The target is CheW from a Clostridia bacterium, a coupling protein of bacterial chemotaxis. Its site for this antibody Fv combines an exposed, proline-containing loop with nearby helical and strand surfaces. Every structure and outcome here comes from computation, with no binding measured.

Target sequence: MEQFVVFKLGQEEYGLDILKVQEIIRPFKPVKLPNSPDYVLGIIDLREEIIPIIDLKRFLNLGSLAETEETRIIVLKQNEHALGILVDEVEEVLRIDQQKITSSGDFEHNLNKEFIYGIAKVEGRLIVLLDLATVI

Starting design: VH: QVQLVQSGAEVKKPGASVKVSCKASGFNLTSIDIHWVRQAPGQRLEWMGWIIHFPNEIIYDAKFQGRVTITRDTSASTAYMELSSLRSEDTAVYYCARMDLSFLLLPVWGQGTLVTVSS VL: DIVMTQSPDSLAVSLGERATINCKSSQSLYDEESKLNFLAWYQQKPGQPPKLLIYWGSKRASGVPDRFSGSGSGTDFTLTISSLQAEDVAVYYCKQVFNGNTFGGGTKVEIK

The two are predicted to dock like this:
């Protein structure tokens, strides 16, 4: 992992491996599914592909997302599976040297550590790097 | 990668309770929905209930309401299913399974725990 | 409460031949808004936990061979194994996820 799509959940910055990102789109209103957990917003039809959409903030127990003009869906793909995650804002694509990535060690965070690839400090920014492979 | 490891087989007498554990490796159970399913010998799979990681809600199948208790221990990355007032017909293999975010799919199952209820 | 009924209870099929398993629900599993059927198929080999094969009625899970296909809509669903292999000997279950979670009674598939 070398380049990351940087995005926000609330005021905190997060990153995902760009190789796992299929595309970034403006939100469609998802179709809510029966019998689904609250963090599952529903599905969208993206060029004849049915993609489930989750509120990533709610999934990670970081509160609830309030949709704004900055809200985006990051479409993740692994193998033949796609998953859309709703995020507050997408910032940039950033190259981060592996030497600047540490485990979640001493940093106190409520986030499930199995989703954390590492933590990067870049030019005064603290970026939590996620690995959602086990989710997709 | 992601695995669910359940506690070992148990033998119980009628009227007792059993508590089956399901330990996750590769993820933390507090962030993932876990389902419990049982299978009596030669019988169909029966869904028992699930624990939703947020808002940390537990839903039971009506058949088991009042006898089953599903819990988890975040510090141990372990989910539990407790079944009380055991009867011989509760003899079954009990499974935990992780829900996939691709919706309502159970792609990851524990190895199963045989609970035998006999006098 | 949704009742799931599978047929037949058991099925013997020669290697390389087609196996057909039916599943009927007491209520429609079709969601008008999503246009999806909330039915899954699982395979269970002796001594193993179930393995997901098919979801949304017809979509193949990752790593599942092309010989497995799901069809049907609403209340009537079919799992087809187009060319039975020795490793396909198992019990097959349908499961509804439209309202609650309910497995069918299972269909045992054997080599004739």
């Amino acid at each position: 992992m070398e380049q990351f799509v940087v995005f926000k959940l609330g005021q905190e910055e997060y990153g995902l491996d760009i190789l796992k990102v299929q595309e970034i789109i403006r939100p469609f209103k998802p179709v809510k599914l029966p019998n689904s957990p609250d963090y599952v917003l529903g599905i969208i039809d993206l060029r004849e592909e049915i993609i489930p959409i989750i509120d990533l903030k709610r999934f990670l127990n970081l509160g609830s997302l309030a949709e704004t003009e900055e809200t985006r869906i990051i479409v993740l793909k692994q193998n033949e599976h796609a998953l859309g995650i709703l995020v507050d804002e997408v910032e940039e694509v950033l190259r981060i040297d592996q030497q600047k990535i540490t485990s979640s060690g001493d940093f106190e965070h409520n986030l499930n550590k199995e989703f954390i690839y590492g933590i990067a400090k870049v030019e005064g920014r603290l970026i939590v790097l996620l690995d959602l492979a086990t989710v997709i | 990668q992601v695995q669910l490891v359940q506690s070992g087989a148990e033998v119980k007498k009628p009227g007792a309770s059993v508590k089956v554990s399901c330990k996750a490796s590769g993820f933390n159970l507090t962030s993932i929905d876990i389902h419990w399913v049982r299978q009596a010998p030669g019988q169909r799979l029966e869904w028992m209930g699930w624990i939703i990681h947020f808002p940390n809600e537990i839903i039971y199948d009506a058949k088991f309401q009042g006898r089953v208790t599903i819990t988890r221990d975040t510090s141990a990355s372990t989910a539990y299913m407790e079944l009380s007032s055991l009867r011989s017909e509760d003899t079954a293999v009990y499974y935990c399974a992780r829900m996939d975010l691709s919706f309502l799919l159970l792609p990851v199952w524990g190895q199963g725990t045989l609970v035998t209820v006999s006098s | 409460d949704i009742v799931m009924t599978q047929s037949p209870d058991s099925l013997a099929v020669s290697l390389g031949e087609r196996a057909t398993i039916n599943c009927k629900s007491s209520q429609s599993l079709y969601d008008e808004e999503s246009k999806l059927n909330f039915l899954a198929w699982y395979q269970q080999k002796p001594g193993q936990p179930p393995k997901l094969l098919i979801y949304w009625g017809s979509k193949r899970a990752s790593g599942v061979p092309d010989r497995f296909s799901g069809s049907g809509s609403g209340t009537d669903f079919t799992l087809t194994i187009s060319s039975l292999q020795a490793e396909d000997v198992a019990v097959y279950y349908c499961k509804q996820v439209f309202n609650g979670n309910t497995f069918g009674g299972g269909t045992k598939v054997e080599i004739k």

H: and L: mark the binder's heavy and light chains, each numbered sequentially, and target residues carry no prefix. Initially, the light chain meets the target loop around P34 and N35, while the heavy chain covers P37, Y39 and F59. The best design so far, called the working design, is the parent and comparison for each variant.

## Variant 1: H:L104 and L:S34

H:L104E + L:S34E, within the binding region, is predicted to strongly disfavor binding. H:L104 in CDR-H3 originally grazes P34, N35 and S36, and L:S34 in CDR-L1 lies lightly against V31, L33 and I43. The variant yields no reliable pose. Placing carboxylates beside these uncharged surfaces may cost hydration without supplying a partner.

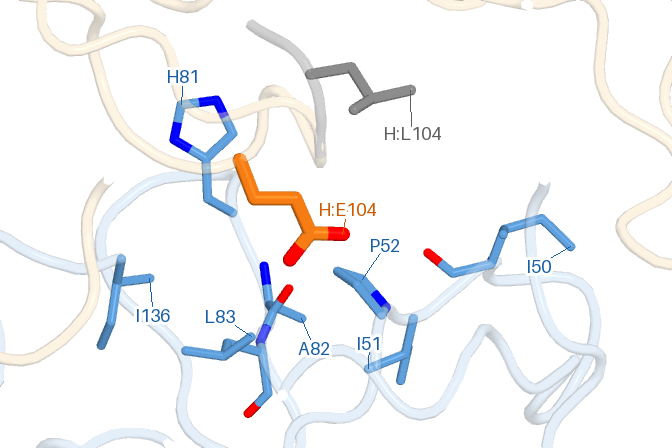
H:L104E is laid onto the earlier pose near target I50, P52, H81 and L83, with the old side chain gray, the new one orange and target residues blue. Dashes in these pictures mark polar contacts in a single prediction; the text follows the consensus of the predictions, so the two can differ.

## Variant 2: H:N28 and H:F103

When introduced into this binder, H:N28T + H:F103H impairs predicted binding. The original residues make only glancing contacts, H:N28 with E114 and H:F103 with I43. Histidine is more polar than phenylalanine and may suit an aliphatic neighbor less well, but the variant's placement is too uncertain to test this.

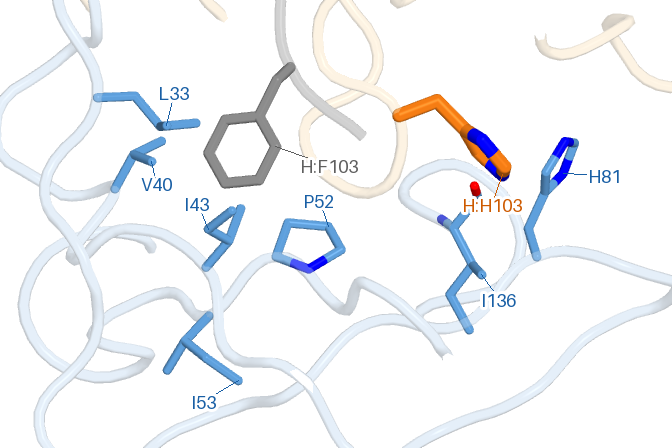
H:F103H is overlaid on the earlier pose near target L33, I43 and P52.

## Variant 3: H:F27 and H:W50

In this model, H:F27K + H:W50Y appears to leave the binder worse at binding the target. H:F27 has no persistent target contact, whereas H:W50 rests on P37. No dependable complex emerges. Tyrosine may cover the proline less fully, or lysine may unsettle CDR-H1.

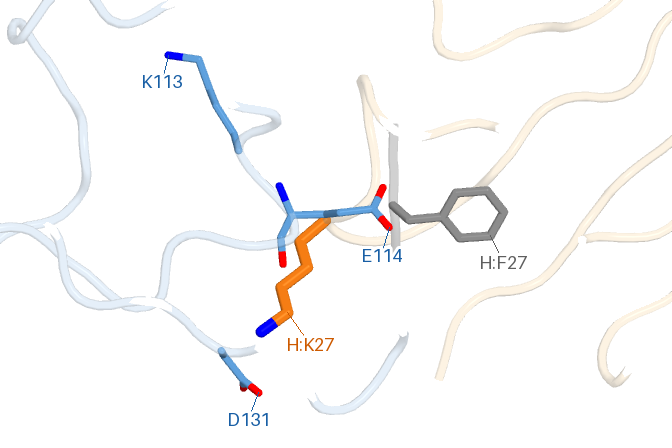
H:F27K is overlaid on the earlier pose near target K113, E114 and D131.

## Variant 4: H:S31 and H:P55

For the H:S31D + H:P55M variant, predicted affinity declines sharply. H:S31 originally sits against F115, while H:P55 has no regular target partner. The new pose is unresolved, but aspartate plausibly fits poorly beside an aromatic ring with acidic E114 next door.

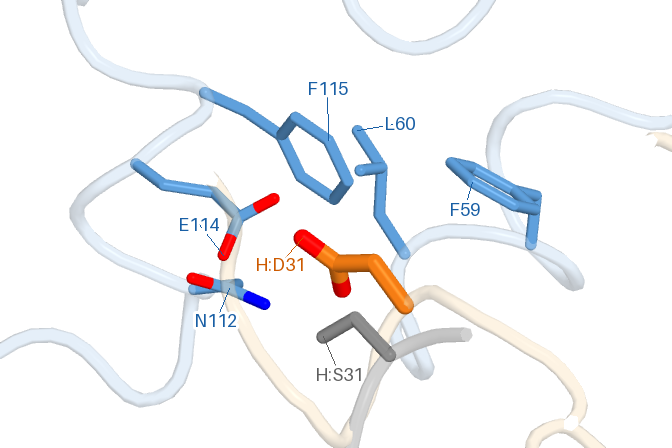
H:S31D is overlaid on the earlier pose near target F59, E114 and F115.

## Variant 5: H:F103 and L:G100

H:F103L + L:G100P is predicted to disfavor binding. H:F103 skims I43 in the working design, and the backbone of L:G100 in CDR-L3 hydrogen-bonds to N35. The variant cannot be placed with confidence. Proline restricts the backbone and lacks an amide hydrogen, so it could disrupt that bond, although the leucine may also contribute.

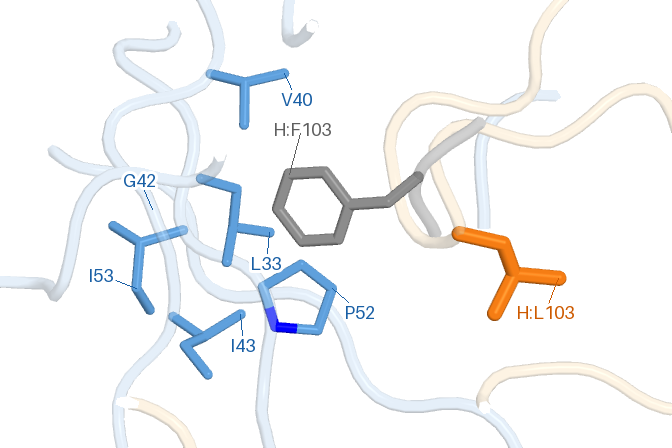
H:F103L is overlaid on the earlier pose near target L33, I43 and P52.

## Variant 6: L:F38 and L:G100

When introduced into this binder, L:F38Y + L:G100K greatly impairs predicted binding. L:F38 normally covers L33 and P34, close to where L:G100 bonds to N35. Again there is no trustworthy pose. The tyrosine hydroxyl may be awkward against nonpolar groups, and the failure of both glycine replacements suggests little room for a side chain there.

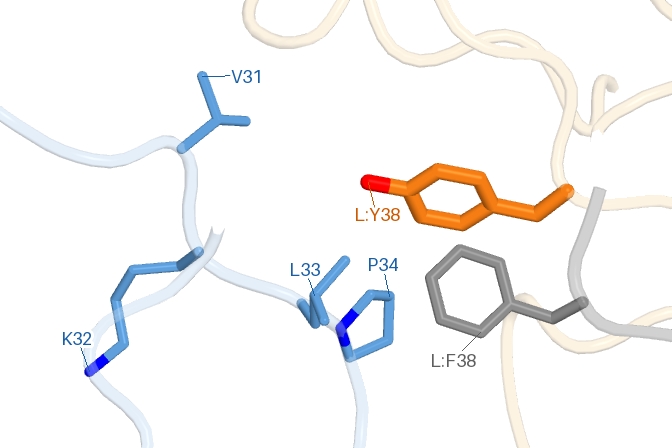
L:F38Y is shown with target V31, K32, L33 and P34.

## Variant 7: H:T30 and L:V97

In this model, H:T30L + L:V97S appears to leave the binder better at binding the target. H:T30 has no lasting contact, while the longer leucine just reaches N112. L:S97 keeps the valine's backbone hydrogen bond to N35, as befits a main-chain interaction. These small differences do not explain the gain. Both edits enter the working design.

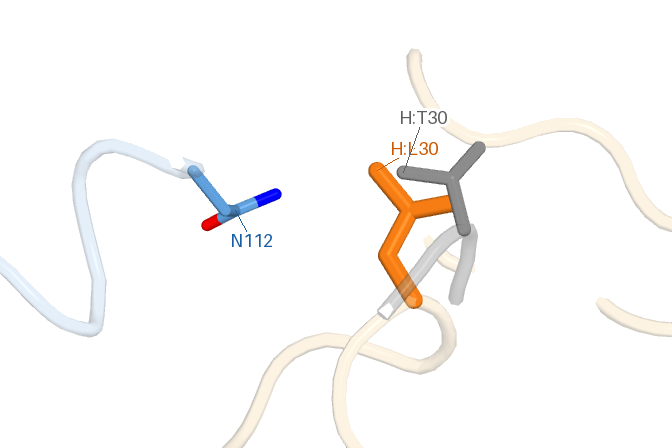
H:T30L is shown with target N112.

## Variant 8: H:L30 and H:D33

For the H:L30S + H:D33N variant, predicted affinity declines. Serine exchanges the light touch on N112 for close contact and a hydrogen bond with E114. However, H:N33 only brushes P37 and Y39, losing the aspartate's bond to Y39. H:W50 and H:M99 also leave P37, and H:F54 leaves R58. A carboxylate is a stronger acceptor than an amide and may hold this region in place through the tyrosine hydroxyl.

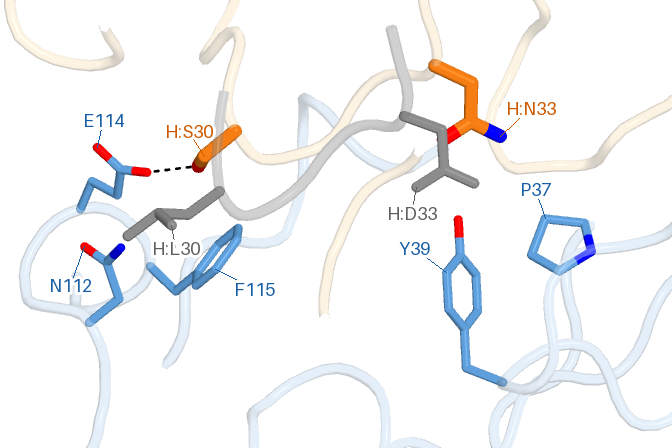
H:L30S + H:D33N is shown with target P37, Y39, N112 and E114.

## Variant 9: H:H53 and L:W56

H:H53W + L:W56L is predicted to strongly disfavor binding. H:H53 both leans on F59 and hydrogen-bonds to its backbone. Tryptophan contacts F59 and F115 but lacks that bond. Meanwhile, L:L56 loses the original indole's contact with I50, and H:R98 releases the T134 backbone. Extra aromatic surface apparently cannot offset these combined losses.

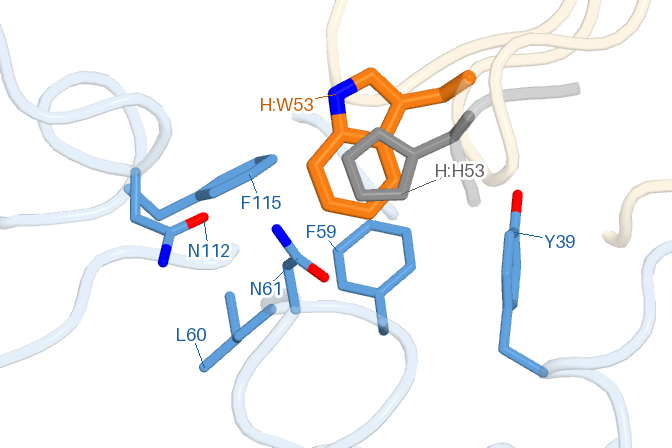
H:H53W is shown with target Y39, F59 and F115.

## Variant 10: H:F54 and H:P55

When introduced into this binder, H:F54N + H:P55K improves predicted binding. H:F54 simply rests against R58 and N61. Asparagine instead hydrogen-bonds to D38 and the R58 backbone, bonds to N61 through its own backbone, and nestles against Y39 and F59. H:K55 forms a salt bridge with D38, where proline had no steady partner. This edge seems to reward complementary polar groups, and both edits are carried forward.

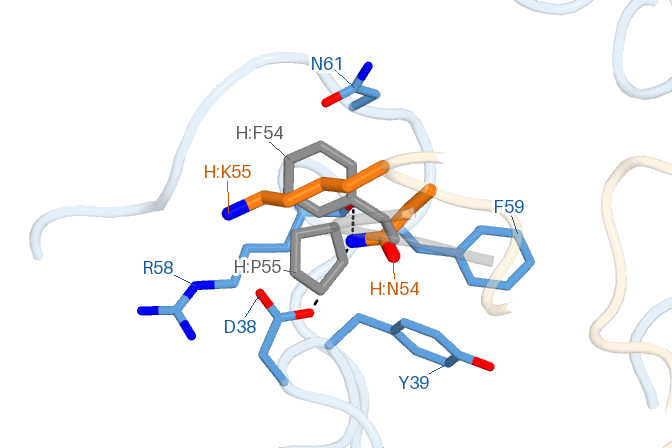
H:F54N + H:P55K is shown with target D38, Y39, R58, F59 and N61.

## Variant 11: L:F38 and L:S62

In this model, L:F38E + L:S62Y appears to leave the binder worse at binding the target. Glutamate retains the phenylalanine's contact with P34 but loses L33. L:Y62 lies against E80, which serine only grazed, and H:F103 moves from P52 to H81. As with the earlier tyrosine at L:38, added polarity over a nonpolar patch is a plausible cost.

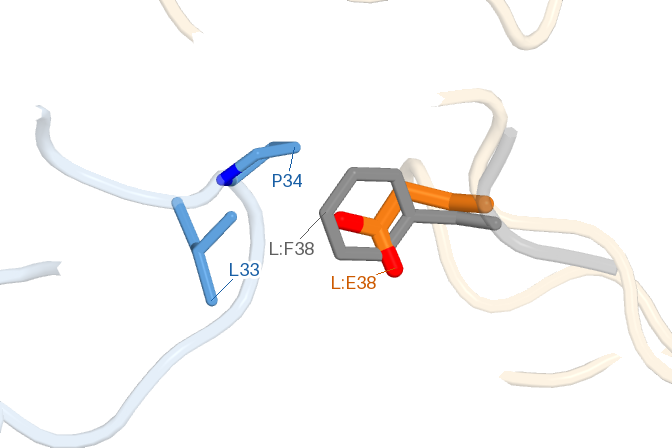
L:F38E is shown with target L33 and P34.

## Variant 12: H:N28 and H:H53

For the H:N28S + H:H53A variant, predicted affinity declines. Serine keeps the asparagine's contact with E114 and adds a hydrogen bond. Alanine, however, scarcely reaches Y39 and F59 and loses the histidine's bond to the F59 backbone. H:N54 switches from the R58 backbone to that of F59, and H:I52 meets Y39. Together with the tryptophan variant, this suggests that histidine's combination of ring and hydrogen bond is hard to replace.

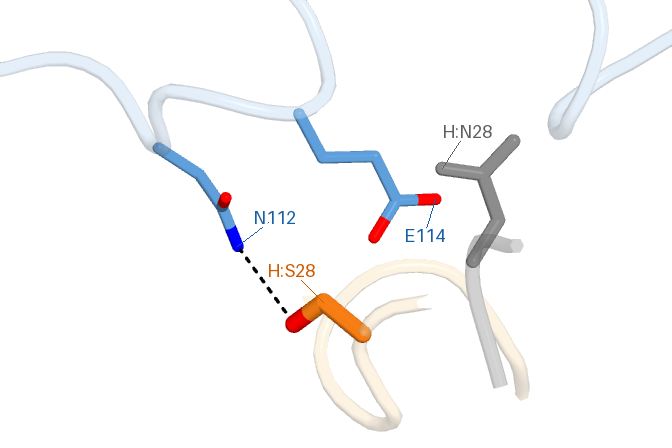
H:N28S is shown near target N112 and E114, with the old binder laid onto the new pose.

## Variant 13: H:S102 and H:L104

H:S102N + H:L104N is predicted to have a neutral influence on binding. H:N102 presses more closely on P52 than serine did. H:N104 trades leucine's contacts with N35, S36 and P37 for a hydrogen bond to the N35 backbone. The exchange appears even, suggesting that H:104 tolerates an uncharged polar group. The working design is unchanged.

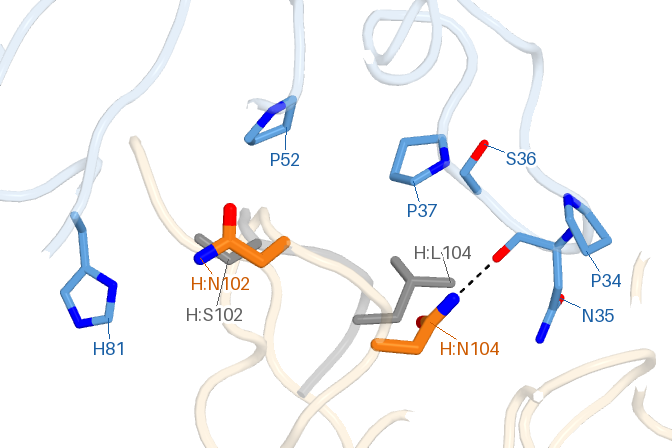
H:S102N + H:L104N is shown with target N35, S36, P37 and P52.

## Variant 14: H:L101 and H:L104

When introduced into this binder, H:L101N + H:L104I has essentially no effect on predicted binding. H:L101 occupies a hydrophobic patch of Y39, F59, L83 and V135, whereas asparagine merely brushes N35. The pose shifts, taking H:104 from N35, S36 and P37 to Y39, I54 and L83, and bringing H:K55 near the like-charged R58. Isoleucine may compensate by covering part of the vacated patch. Neither edit is kept.

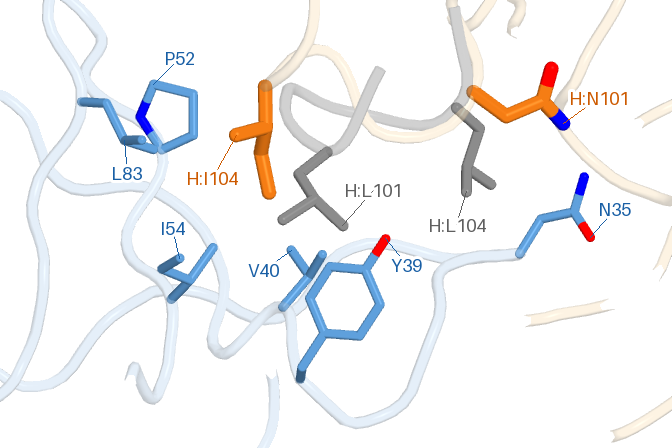
H:L101N + H:L104I is shown near target N35, Y39, I54 and L83, with the old binder laid onto the new pose.

## Variant 15: H:L105 and L:A61

In this model, H:L105E + L:A61E appears to leave the binder better at binding the target. Neither residue at H:105 holds a target contact, but L:E61 hydrogen-bonds to H81, which alanine did not engage. Elsewhere, H:L29 settles against F59, F115 and L132, while H:S31 leaves F115 and both H:F27 and H:R98 leave T134. The gain may reflect the new bond, the rearranged CDR-H1 or both. The pair joins the working design.

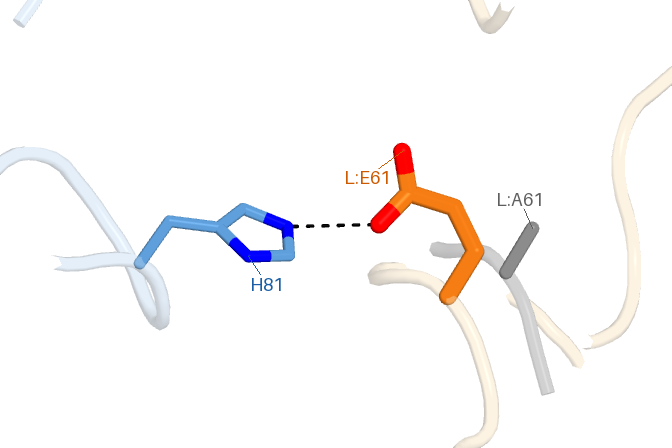
L:A61E is shown with target H81.

## Variant 16: H:L30 and L:F98

For the H:L30T + L:F98Y variant, predicted affinity holds steady. H:L30 now lies against L83 and I136, whereas threonine only skirts E114 and D131. L:Y98 preserves the ring contact with P34, and H:N54 loosens against R58. The neutral result suggests that the leucine's contacts are dispensable in this setting. The working design stays as it is.

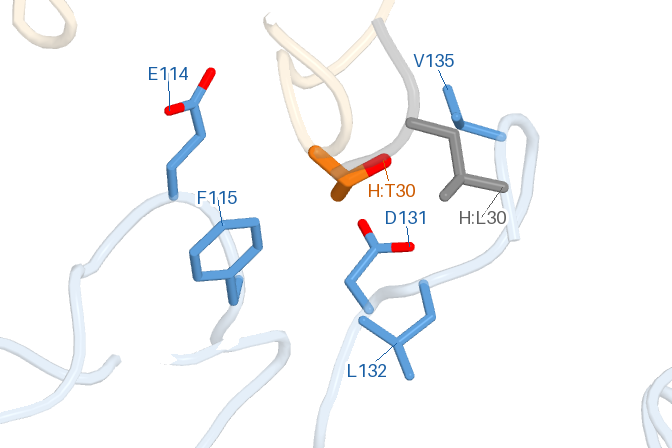
H:L30T is shown near target E114 and D131, with the old binder laid onto the new pose.

## Variant 17: H:D33 and H:L101

H:D33P + H:L101I is predicted to disfavor binding. Proline loses the aspartate's hydrogen bond to Y39 and only grazes it and P37. Isoleucine keeps Y39, F59 and L83 and adds I54 and V135. The pose shifts, giving H:S31 bonds to Y39 and the F59 backbone but pulling H:L29 from its hydrophobic partners. As with H:D33N, loss of the aspartate's bond is a likely factor.

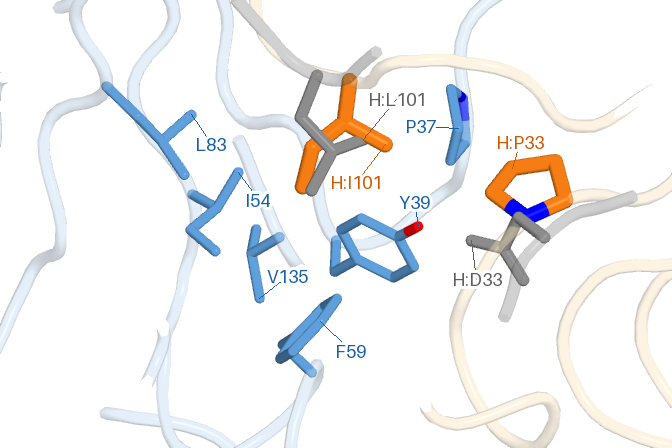
H:D33P + H:L101I is shown with target P37, Y39, I54, F59, L83 and V135.

## The resulting design

The best design is variant 15, carrying H:T30L + H:F54N + H:P55K + H:L105E + L:A61E + L:V97S. It is predicted to bind far better than the starting design, with a confidently modelled interface.

Final sequence: VH: QVQLVQSGAEVKKPGASVKVSCKASGFNLLSIDIHWVRQAPGQRLEWMGWIIHNKNEIIYDAKFQGRVTITRDTSASTAYMELSSLRSEDTAVYYCARMDLSFLELPVWGQGTLVTVSS VL: DIVMTQSPDSLAVSLGERATINCKSSQSLYDEESKLNFLAWYQQKPGQPPKLLIYWGSKRESGVPDRFSGSGSGTDFTLTISSLQAEDVAVYYCKQSFNGNTFGGGTKVEIK

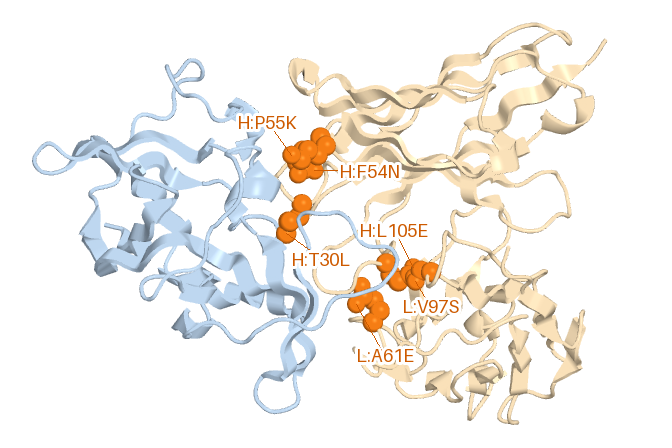
The whole final complex shows the target in pale blue, the binder in pale orange and side chains that differ from the start as orange spheres.

## What the target asks of a binder

Because the edits came in pairs, individual preferences remain inferences. The predictions favor aromatic cover for the target's exposed loop, with L:F38 over L33 and P34, a ring at L:98 beside P34, and H:W50 on P37. L:W56 similarly covers I50. The backbones of L:97 and L:G100 secure N35.

Around Y39 and F59, they favor the carboxylate of H:D33 and the hydrogen-bonding ring of H:H53. The neighboring edge suits a small amide at H:54 and lysine at H:55, although the latter ends up resting against D38 without its earlier salt bridge. L:E61 supplies a polar partner for H81.

The hydrophobic surface formed by Y39, F59, L83, F115 and L132 takes aliphatic side chains, here H:L29 and H:L101, with some freedom in how CDR-H3 covers it. The predictions argue against acids at H:31, H:104, L:34 or L:38, bulky or rigid replacements for L:G100, and trading the hydrogen bonds of H:D33 or H:H53 for added contact elsewhere.